Interviewer: The target is an acylphosphatase from Chlamydiia: MSDFEFKNIKLELHVIVWGRVQGVGFRMAARHYALKYNLVGSVQNLEDGNVEIFAQGSRQELEKFIQDIKDHFNHGYIARMDTKYSKPTHAFHQFMILS

The starting binder is a nanobody, numbered sequentially along its chain: QVQLQESGGGLVQAGGSLRLSCAASGGVSGIYIEAWFRQAPGKAREFAAGILKDGRVTDYEDSVKGRFTISRDNAKNTMYLQMNSLKPEDTAVYYCAALGDGPPLWFAGGGPGGYWGKGTQVTVSS

Predicted complex (target, then binder):
């Protein structure tokens, strides 16, 4: 597989976001940025107060997506963001807001 | 460039209804999301409901889901919040907000980056 083809392989990004991230419009913003980069996946409020994101696309699209989310929410609201890249583990057809 | 003006606030008995309006003017073509936030006395401003500009996607804070409905009239560049089954804990100043190509901060205390209205008071008496 060429370096160009390898760089365009579909990846899955799994994110847990800690901080003051519920009740701040996080899920709507995440969907907006996901649509900007044609990503599929989901965003969900977790019972512990965190937000969980799954997103699938190229590495470049996923990196831009995460950067836009960080830029959208200032330093004081996102306390921690745990990210993991993998090959796709879910079948997504759109980017959905889950309750 | 974008100006947001809320209307429709007031005093209402518990169990009653109000409809808030947010008229947008100026450079509205750069807006992607519109939302209602609310700030109760002594509390931080919090997201209540949001809508994508195309009207296809909405999201609600859990405390208002099923009671509040957000909508748009694209011809009037106006967003609405229909508030039903109002409770005393819904008492707050309600702000309309827009997210666009400007600085990306929406939340209360996030600075001047987003487009915000001046707010409209909703008071729900028991």
């Amino acid at each position: 597989m060429s370096d160009f083809e390898f760089k365009n392989i579909k990846l899955e990004l799994h994110v847990i976001v800690w901080g003051r991230v519920q009740g701040v419009g996080f899920r709507m913003a995440a969907r907006h940025y996901a649509l900007k980069y044609n990503l599929v996946g989901s965003v969900q409020n977790l019972e512990d107060g965190n937000v969980e994101i799954f997103a699938q696309g190229s590495r470049q699209e996923l990196e831009k997506f995460i950067q836009d989310i960080k830029d959208h929410f200032n330093h004081g609201y996102i306390a921690r963001m745990d990210t993991k890249y993998s090959k796709p583990t879910h079948a997504f057809h759109q980017f959905m807001i889950l309750s | 460039q974008v100006q947001l003006q809320e209307s429709g606030g007031g005093l209402v008995q518990a169990g009653g209804s109000l409809r808030l309006s947010c008229a947008a003017s100026g450079g509205v073509s750069g807006i992607y999301i519109e939302a209602w936030f609310r700030q109760a006395p002594g509390k931080a401003r919090e997201f209540a409901a949001g809508i994508l500009k195309d009207g296809r996607v909405t999201d609600y804070e859990d405390s208002v889901k099923g009671r509040f409905t957000i909508s748009r009239d694209n011809a009037k560049n106006t967003m609405y919040l229909q508030m039903n089954s109002l409770k005393p804990e819904d008492t707050a100043v309600y702000y309309c907000a827009a997210l666009g190509d400007g600085p990306p901060l929406w939340f209360a205390g996030g600075g001047p980056g987003g487009y915000w209205g001046k707010g409209t008071q909703v008071t729900v008496s028991s």

Where do they meet?

Designer: All structures and binding outcomes here come from computation, not from measurement. The nanobody's framework residues Phe37 and Phe47 cover the target's loop around Val24. CDR1 and CDR2 lie against the target helix bearing Arg27, Met28, Arg31 and His32, while CDR3 reaches the target's His72, Phe73 and Tyr77. Each variant is compared with the parent, the best design so far.

Interviewer: How does the binder fare with Gly50 to Ile and Leu105 to Val?

Designer: Gly50 in CDR2 grazes the target's Met28, and Leu105 in CDR3 brushes its Asp71 and His72. The variant is far less likely to bind, by the model, and has no reliable pose. Isoleucine may crowd a spot sized for glycine, though either swap could be responsible.

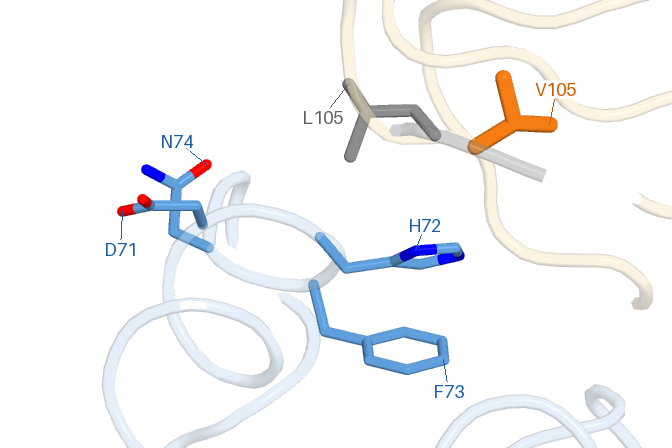
Leu105 to Val near the target's Asp71 and His72, with the old side chain gray, the new one orange and target residues blue. Here and below, any dashes link polar atoms that lie close in one sampled model; the text goes by what most predictions agree on, which may be fewer bonds.

Interviewer: What about Trp106 to Val with Ala108 to Trp?

Designer: Trp106 rests on the target's Gly25 and His72, while Ala108 has no lasting contact. The model finds binding about as likely as before. Val106 hardly reaches His72, but Trp108 packs against it and adds a hydrogen bond, so one ring may stand in for the other. The parent stays.

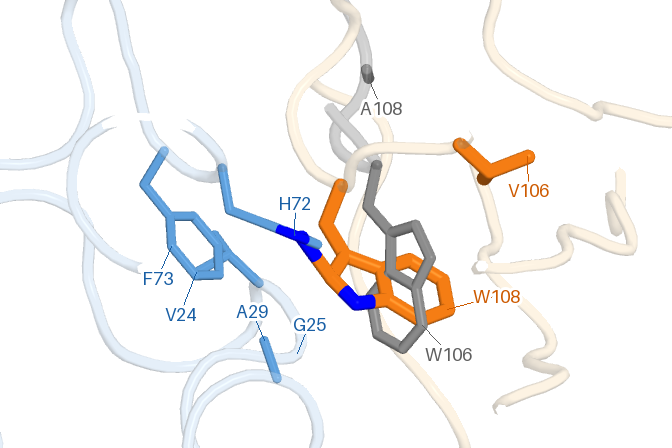
Trp106 to Val and Ala108 to Trp, with the target's Val24, Gly25, His72 and Phe73.

Interviewer: And Leu105 to Ile with Gly110 to Leu?

Designer: Leu105 skims the target's Asp71 and His72, and Gly110 its Asn74 and Tyr77. Predicted binding is essentially unchanged. Both new side chains just graze His72. The binder's Phe107 loses Val24, Phe73 and Tyr77, while its Trp106 gains His75 and its Asp59 packs on Arg27. CDR3 seems able to rearrange at little net cost.

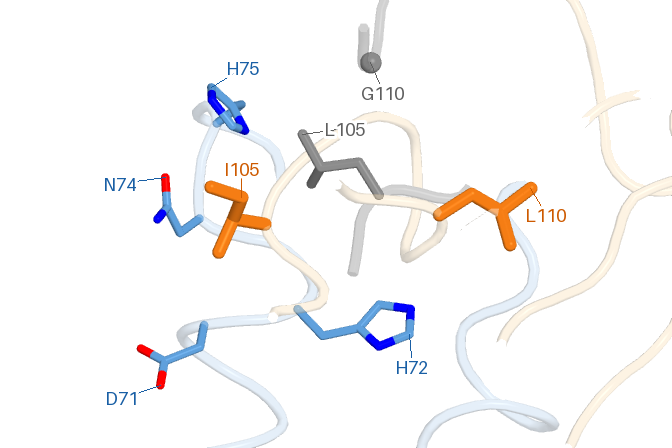
Leu105 to Ile and Gly110 to Leu, beside the target's Asp71, His72, Asn74 and His75.

Interviewer: In CDR1, what does Tyr32 to Leu do?

Designer: The binder's Tyr32 lies against the target's His32. By the model, the variant is no more or less likely to bind. Leucine keeps that contact, so the aromatic ring appears dispensable. Elsewhere, the binder's Trp106 slips off His72 and its Phe107 off Phe73.

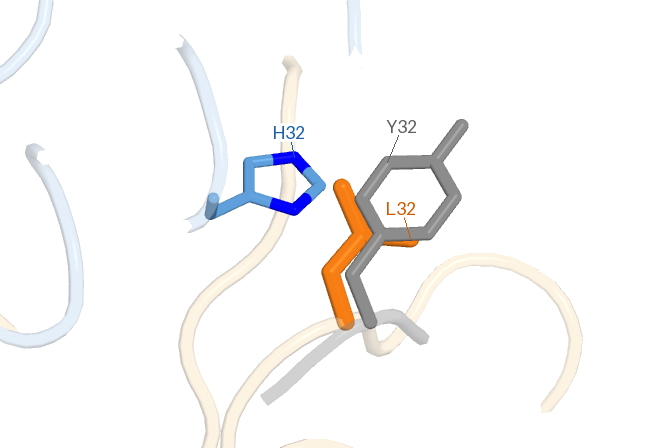
Tyr32 to Leu beside the target's His32.

Interviewer: Take Gly50 to Ala with Val57 to Thr.

Designer: Gly50 lightly touches the target's Met28, and Val57, also in CDR2, packs against its Arg31. Binding becomes far less likely, by the model, and no dependable pose emerges. Even a methyl group may be too much at 50, but threonine's polar hydroxyl at 57 could also contribute.

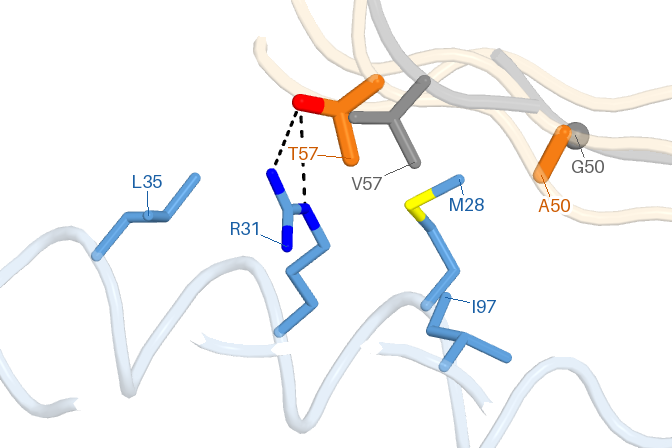
Gly50 to Ala and Val57 to Thr, with the target's Met28, Arg31, Leu35 and Ile97.

Interviewer: What happens with Tyr32 to Ile?

Designer: This again replaces the ring lying on the target's His32. The modelled likelihood of binding holds steady. Isoleucine packs there as leucine does, suggesting the contact is undemanding about shape. The parent keeps tyrosine.

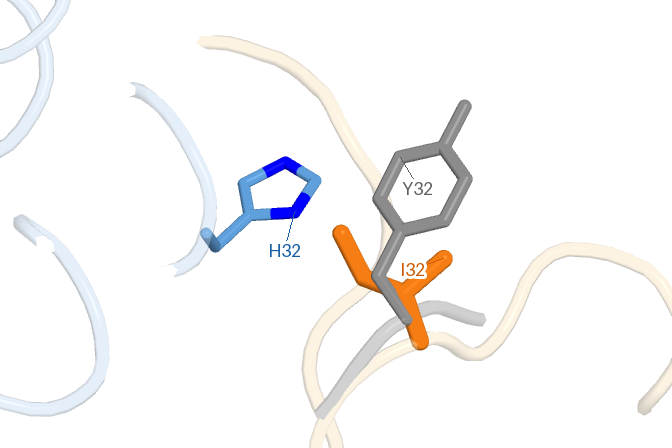
Tyr32 to Ile next to the target's His32.

Interviewer: And Gly102 to Arg, in CDR3?

Designer: Gly102 makes no consistent contact with the target. This variant is more likely to bind, by the model, and becomes the parent. Arg102 makes no consistent contact either, and the binder's Trp106 and Phe107 lose their packing on His72 and Phe73, respectively. The contacts don't explain the gain, though replacing glycine might restrict the loop's shape.

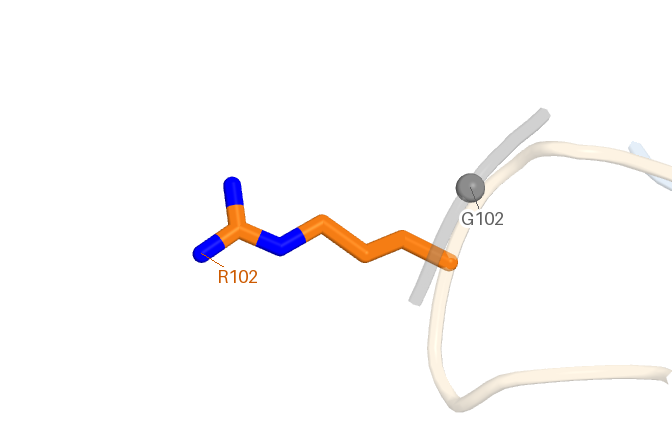
Gly102 to Arg, with no target residue close enough to draw.

Interviewer: With Arg102 in place, what about Gly110 to Glu and Gly114 to Asp?

Designer: Neither glycine holds on to the target in this parent. The model makes the variant far less likely to bind. Neither acid finds a partner, and the binder's Leu105 comes off the target's His72. Added negative charge or lost backbone freedom may disturb CDR3, but the swaps can't be separated here.

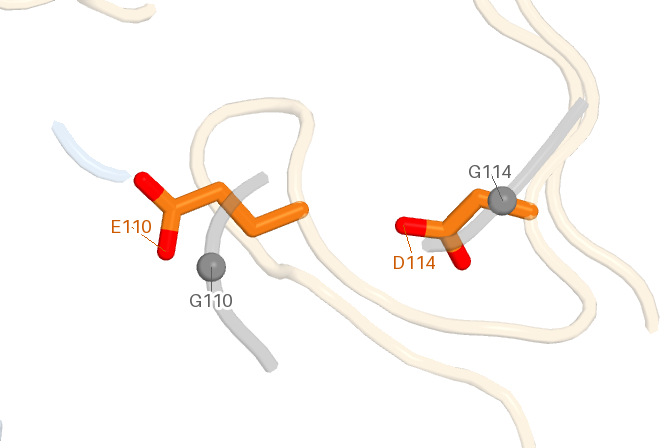
Gly110 to Glu and Gly114 to Asp, with no target residue near enough to show.

Interviewer: How about Asp59 to Glu with Asp101 to Gly?

Designer: Asp59 forms a salt bridge with the target's Arg27 and packs on Arg27, Met28 and Ile97. Asp101 pairs with the target's Lys36. The result is far less likely to bind, by the model. Glu59 keeps its bridge and hydrogen-bonds to Met28's backbone but loses Ile97, and Gly101 has no partner. In CDR3, Pro103 gains Asp71, and Trp106 replaces Leu105 on His72. The lost Lys36 bridge or the longer acid at 59 could account for the drop.

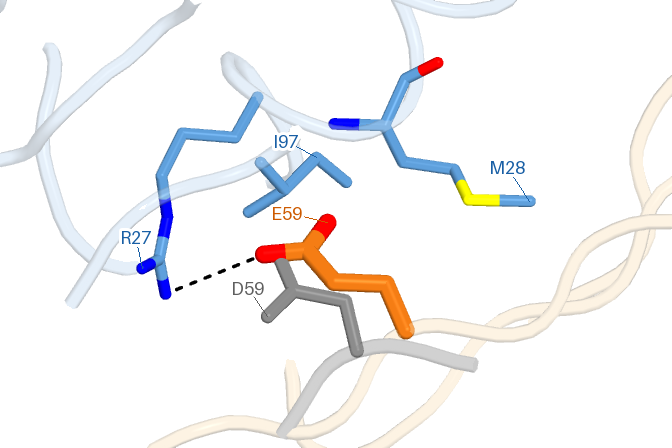
Asp59 to Glu among the target's Arg27, Met28 and Ile97.

Interviewer: What does Val57 to Tyr do by itself?

Designer: Val57 sits against the target's Arg31. With tyrosine, the model sees binding as far less likely. Tyr57 still packs on Arg31 and even hydrogen-bonds to it, so the contacts offer no clear cause. An extra hydrogen bond does not guarantee a better prediction.

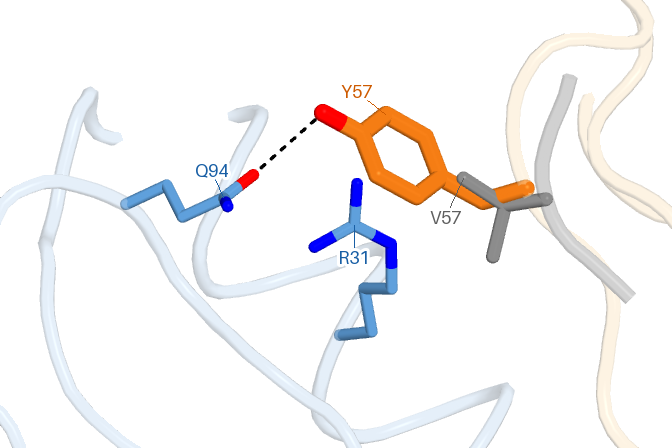
Val57 to Tyr with the target's Arg31 and Gln94.

Interviewer: And Tyr32 to Ala with Val57 to Glu?

Designer: The old residues pack on the target's His32 and Arg31, respectively. The chance of binding stays about level in the model. Glu57 retains the packing and adds a salt bridge to Arg31, Ala32 scarcely reaches His32, and the binder's Pro103 picks up the target's Tyr33. A gain may offset a loss, or both swaps may matter little. Neither is kept.

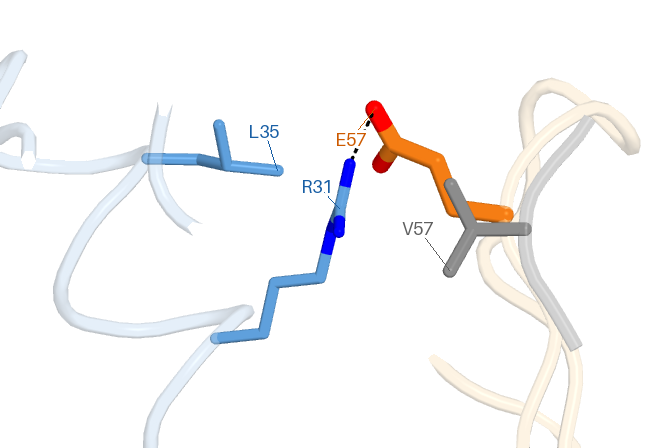
Val57 to Glu near the target's Arg31 and Leu35.

Interviewer: What about Leu52 to Phe together with Val57 to Tyr?

Designer: Leu52 in CDR2 touches the target's Met28, and Val57 its Arg31. By the model, the pair is more likely to bind, and this becomes the parent. Phe52 spreads across Met28, Arg31 and His32. Tyr57 packs on Arg31, Met96 and Ile97 and hydrogen-bonds to Ile97's backbone. In CDR3, Trp106 leaves Gly25 and takes over His72 from Leu105.

Since tyrosine alone does badly, Phe52 may help it settle against the target's strand. There is no variant with only the Phe52 swap, so its own share is unknown.

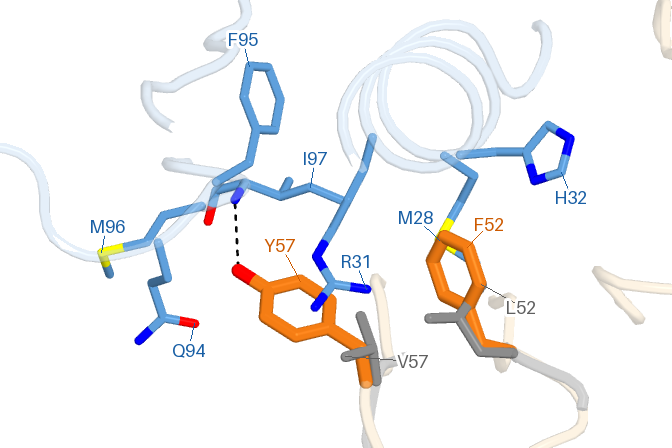
Leu52 to Phe and Val57 to Tyr, with the target's Met28, Arg31, His32, Met96 and Ile97.

Interviewer: From there, what of Tyr57 to Gln and Asp59 to Gly?

Designer: Tyr57 links the target's Arg31 to Met96 and Ile97, while Asp59 pairs with Arg27 and touches Met28 and Ile97. This variant is far less likely to bind, by the model, which cannot place it with confidence. Removing a ring and a salt bridge together probably strips too much from this patch.

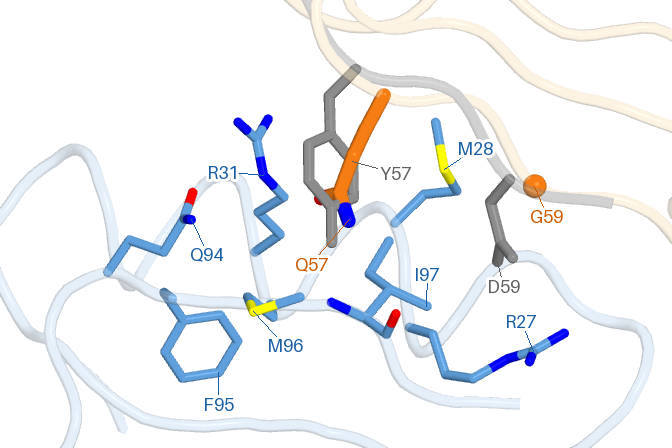
Tyr57 to Gln and Asp59 to Gly, near the target's Arg27, Met28, Arg31 and Ile97.

Interviewer: And Gly55 to Asp with Gly110 to Glu?

Designer: Neither Gly55 in CDR2 nor Gly110 has a steady partner on the target. The model rates this variant far more likely to bind, and both swaps enter the parent. Asp55 forms a salt bridge with the target's Arg31, Phe52 extends to Leu35, and Leu105 returns to His72. Glu110 still has no stable contact. The new bridge is the plausible cause, although the pair alone can't establish that.

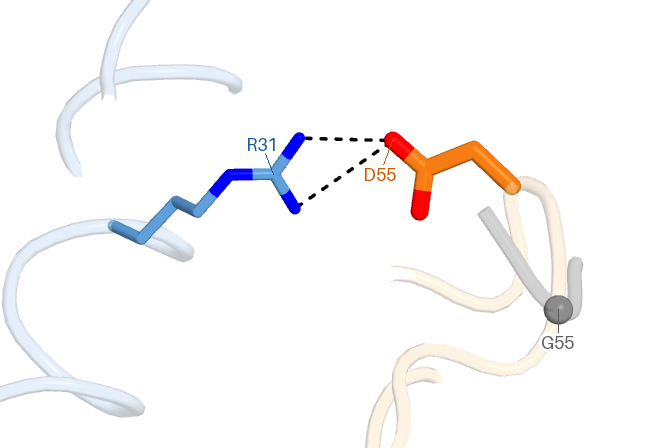
Gly55 to Asp beside the target's Arg31.

Interviewer: What comes of Asp55 to Tyr with Asp59 to Glu?

Designer: These aspartates pair with the target's Arg31 and Arg27, respectively, and Asp59 also packs on Met28 and Ile97. Modelled binding becomes far less likely, with no trustworthy pose. Tyrosine removes one charge, and glutamate moves the other farther from the backbone. Both variants with Glu59 do badly, but each carries another swap.

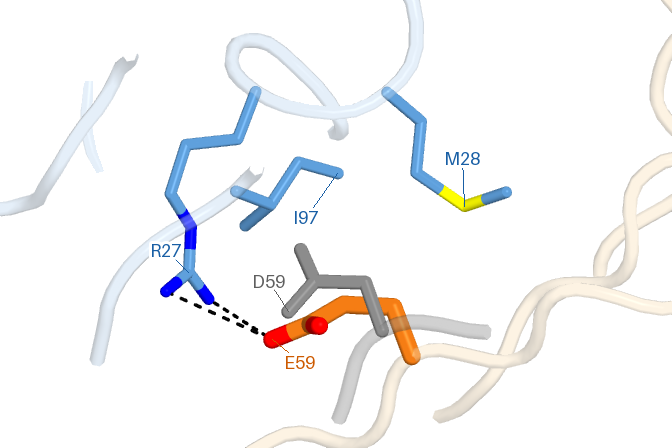
Asp59 to Glu, with the target's Arg27, Met28 and Ile97.

Interviewer: How about Tyr32 to Asn and Phe107 to Gln?

Designer: Tyr32 contacts the target's His32, and Phe107 now covers its Val24, Gly25, His72 and Phe73. By the model, the variant is about as likely to bind as the parent. Asn32 loses its contact and Gln107 shifts to His75, while the binder's Leu99 leaves His32 and its Leu105 leaves His72. Losing so much packing at so little cost suggests that the main grip lies elsewhere. The parent stands.

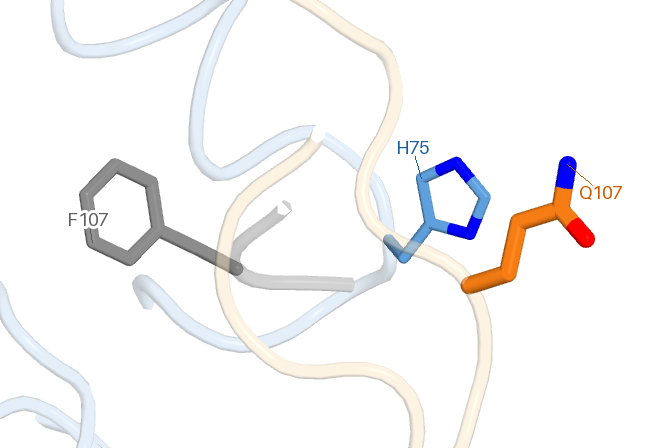
Phe107 to Gln near the target's His75.

Interviewer: And Asp55 to Phe alone?

Designer: Asp55 holds the salt bridge to the target's Arg31. The variant is less likely to bind, by the model. Phe55 finds no steady contact. This swap isolates the position, supporting the inference that the acid earns its place through charge pairing, which a neutral ring cannot supply.

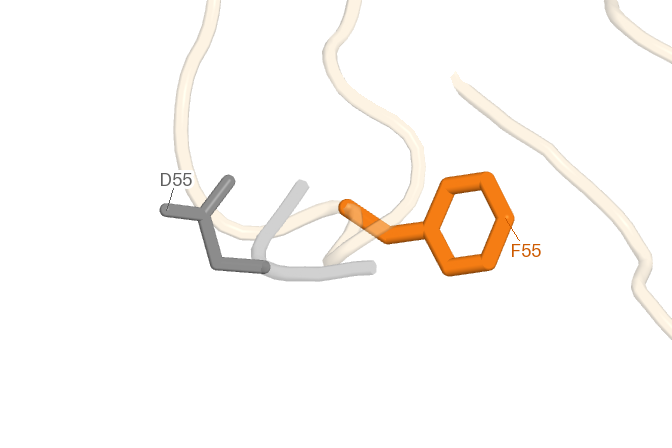
Asp55 to Phe, with no target residue close enough to appear.

Interviewer: What about Gly50 to Asp with Tyr57 to Asn?

Designer: Gly50 brushes the target's Met28, and Tyr57 packs on Arg31 and Ile97, bonding to the latter's backbone. The model judges binding far less likely and gives no convincing pose. Aspartate may force bulk and charge into a tight spot, and asparagine is probably too short to replace tyrosine. Every swap at 50 accompanies a lost pose, though none occurs alone.

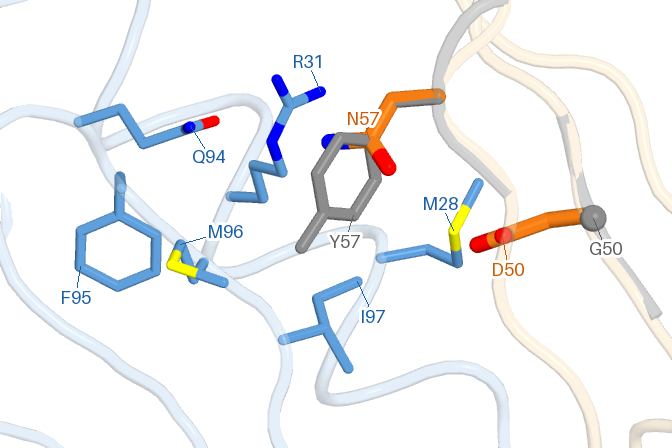
Gly50 to Asp and Tyr57 to Asn, overlaid on the parent's pose near the target's Met28, Arg31 and Ile97.

Interviewer: And Ala108 to Gly?

Designer: In this parent, Ala108's backbone hydrogen-bonds to the target's Tyr77. The predicted likelihood of binding hardly moves. Gly108 has no lasting contact, so that bond seems to contribute little. Alanine stays.

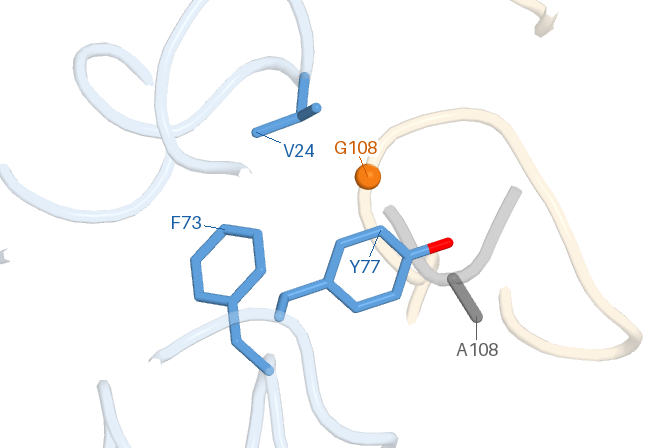
Ala108 to Gly, with the target's Val24, Phe73 and Tyr77.

Interviewer: Which design comes out best overall?

Designer: The one carrying Leu52 to Phe, Gly55 to Asp, Val57 to Tyr, Gly102 to Arg and Gly110 to Glu: QVQLQESGGGLVQAGGSLRLSCAASGGVSGIYIEAWFRQAPGKAREFAAGIFKDDRYTDYEDSVKGRFTISRDNAKNTMYLQMNSLKPEDTAVYYCAALGDRPPLWFAGEGPGGYWGKGTQVTVSS

By the model, it is far more likely to bind than the starting nanobody, and its interface is predicted with confidence.

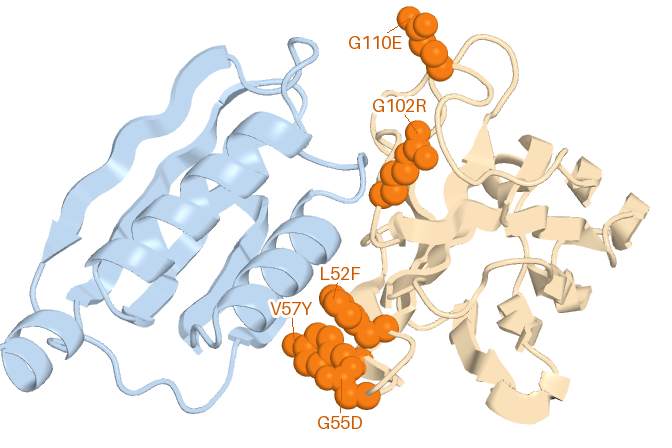
The whole final complex, with the target pale blue, the binder pale orange and side chains that differ from the start as orange spheres.

Interviewer: So what does this target want from a binder?

Designer: The predictions favor a CDR2 fitted to the target's helix and nearby strand. That means short acids at binder positions 55 and 59, facing the target's Arg31 and Arg27. It also means Phe52 across the target's Met28, Arg31, His32 and Leu35, together with Tyr57 reaching its Ile97. The binder's Ile33, Phe37, Phe47 and Tyr60 keep their contacts from start to finish, but no variant probes them.

Binder position 32 tolerates varied side chains, as does much of CDR3 from 105 to 108. Arg102 is favored for reasons the contacts leave unclear, and Glu110 has no demonstrated benefit of its own.

The predictions argue against a neutral ring at 55 and against Tyr57 without Phe52. On weaker evidence from paired swaps, they also favor keeping Gly50, Asp101 and Gly114, and avoiding glutamate or glycine at 59 and neutral polar replacements such as threonine, glutamine or asparagine at 57.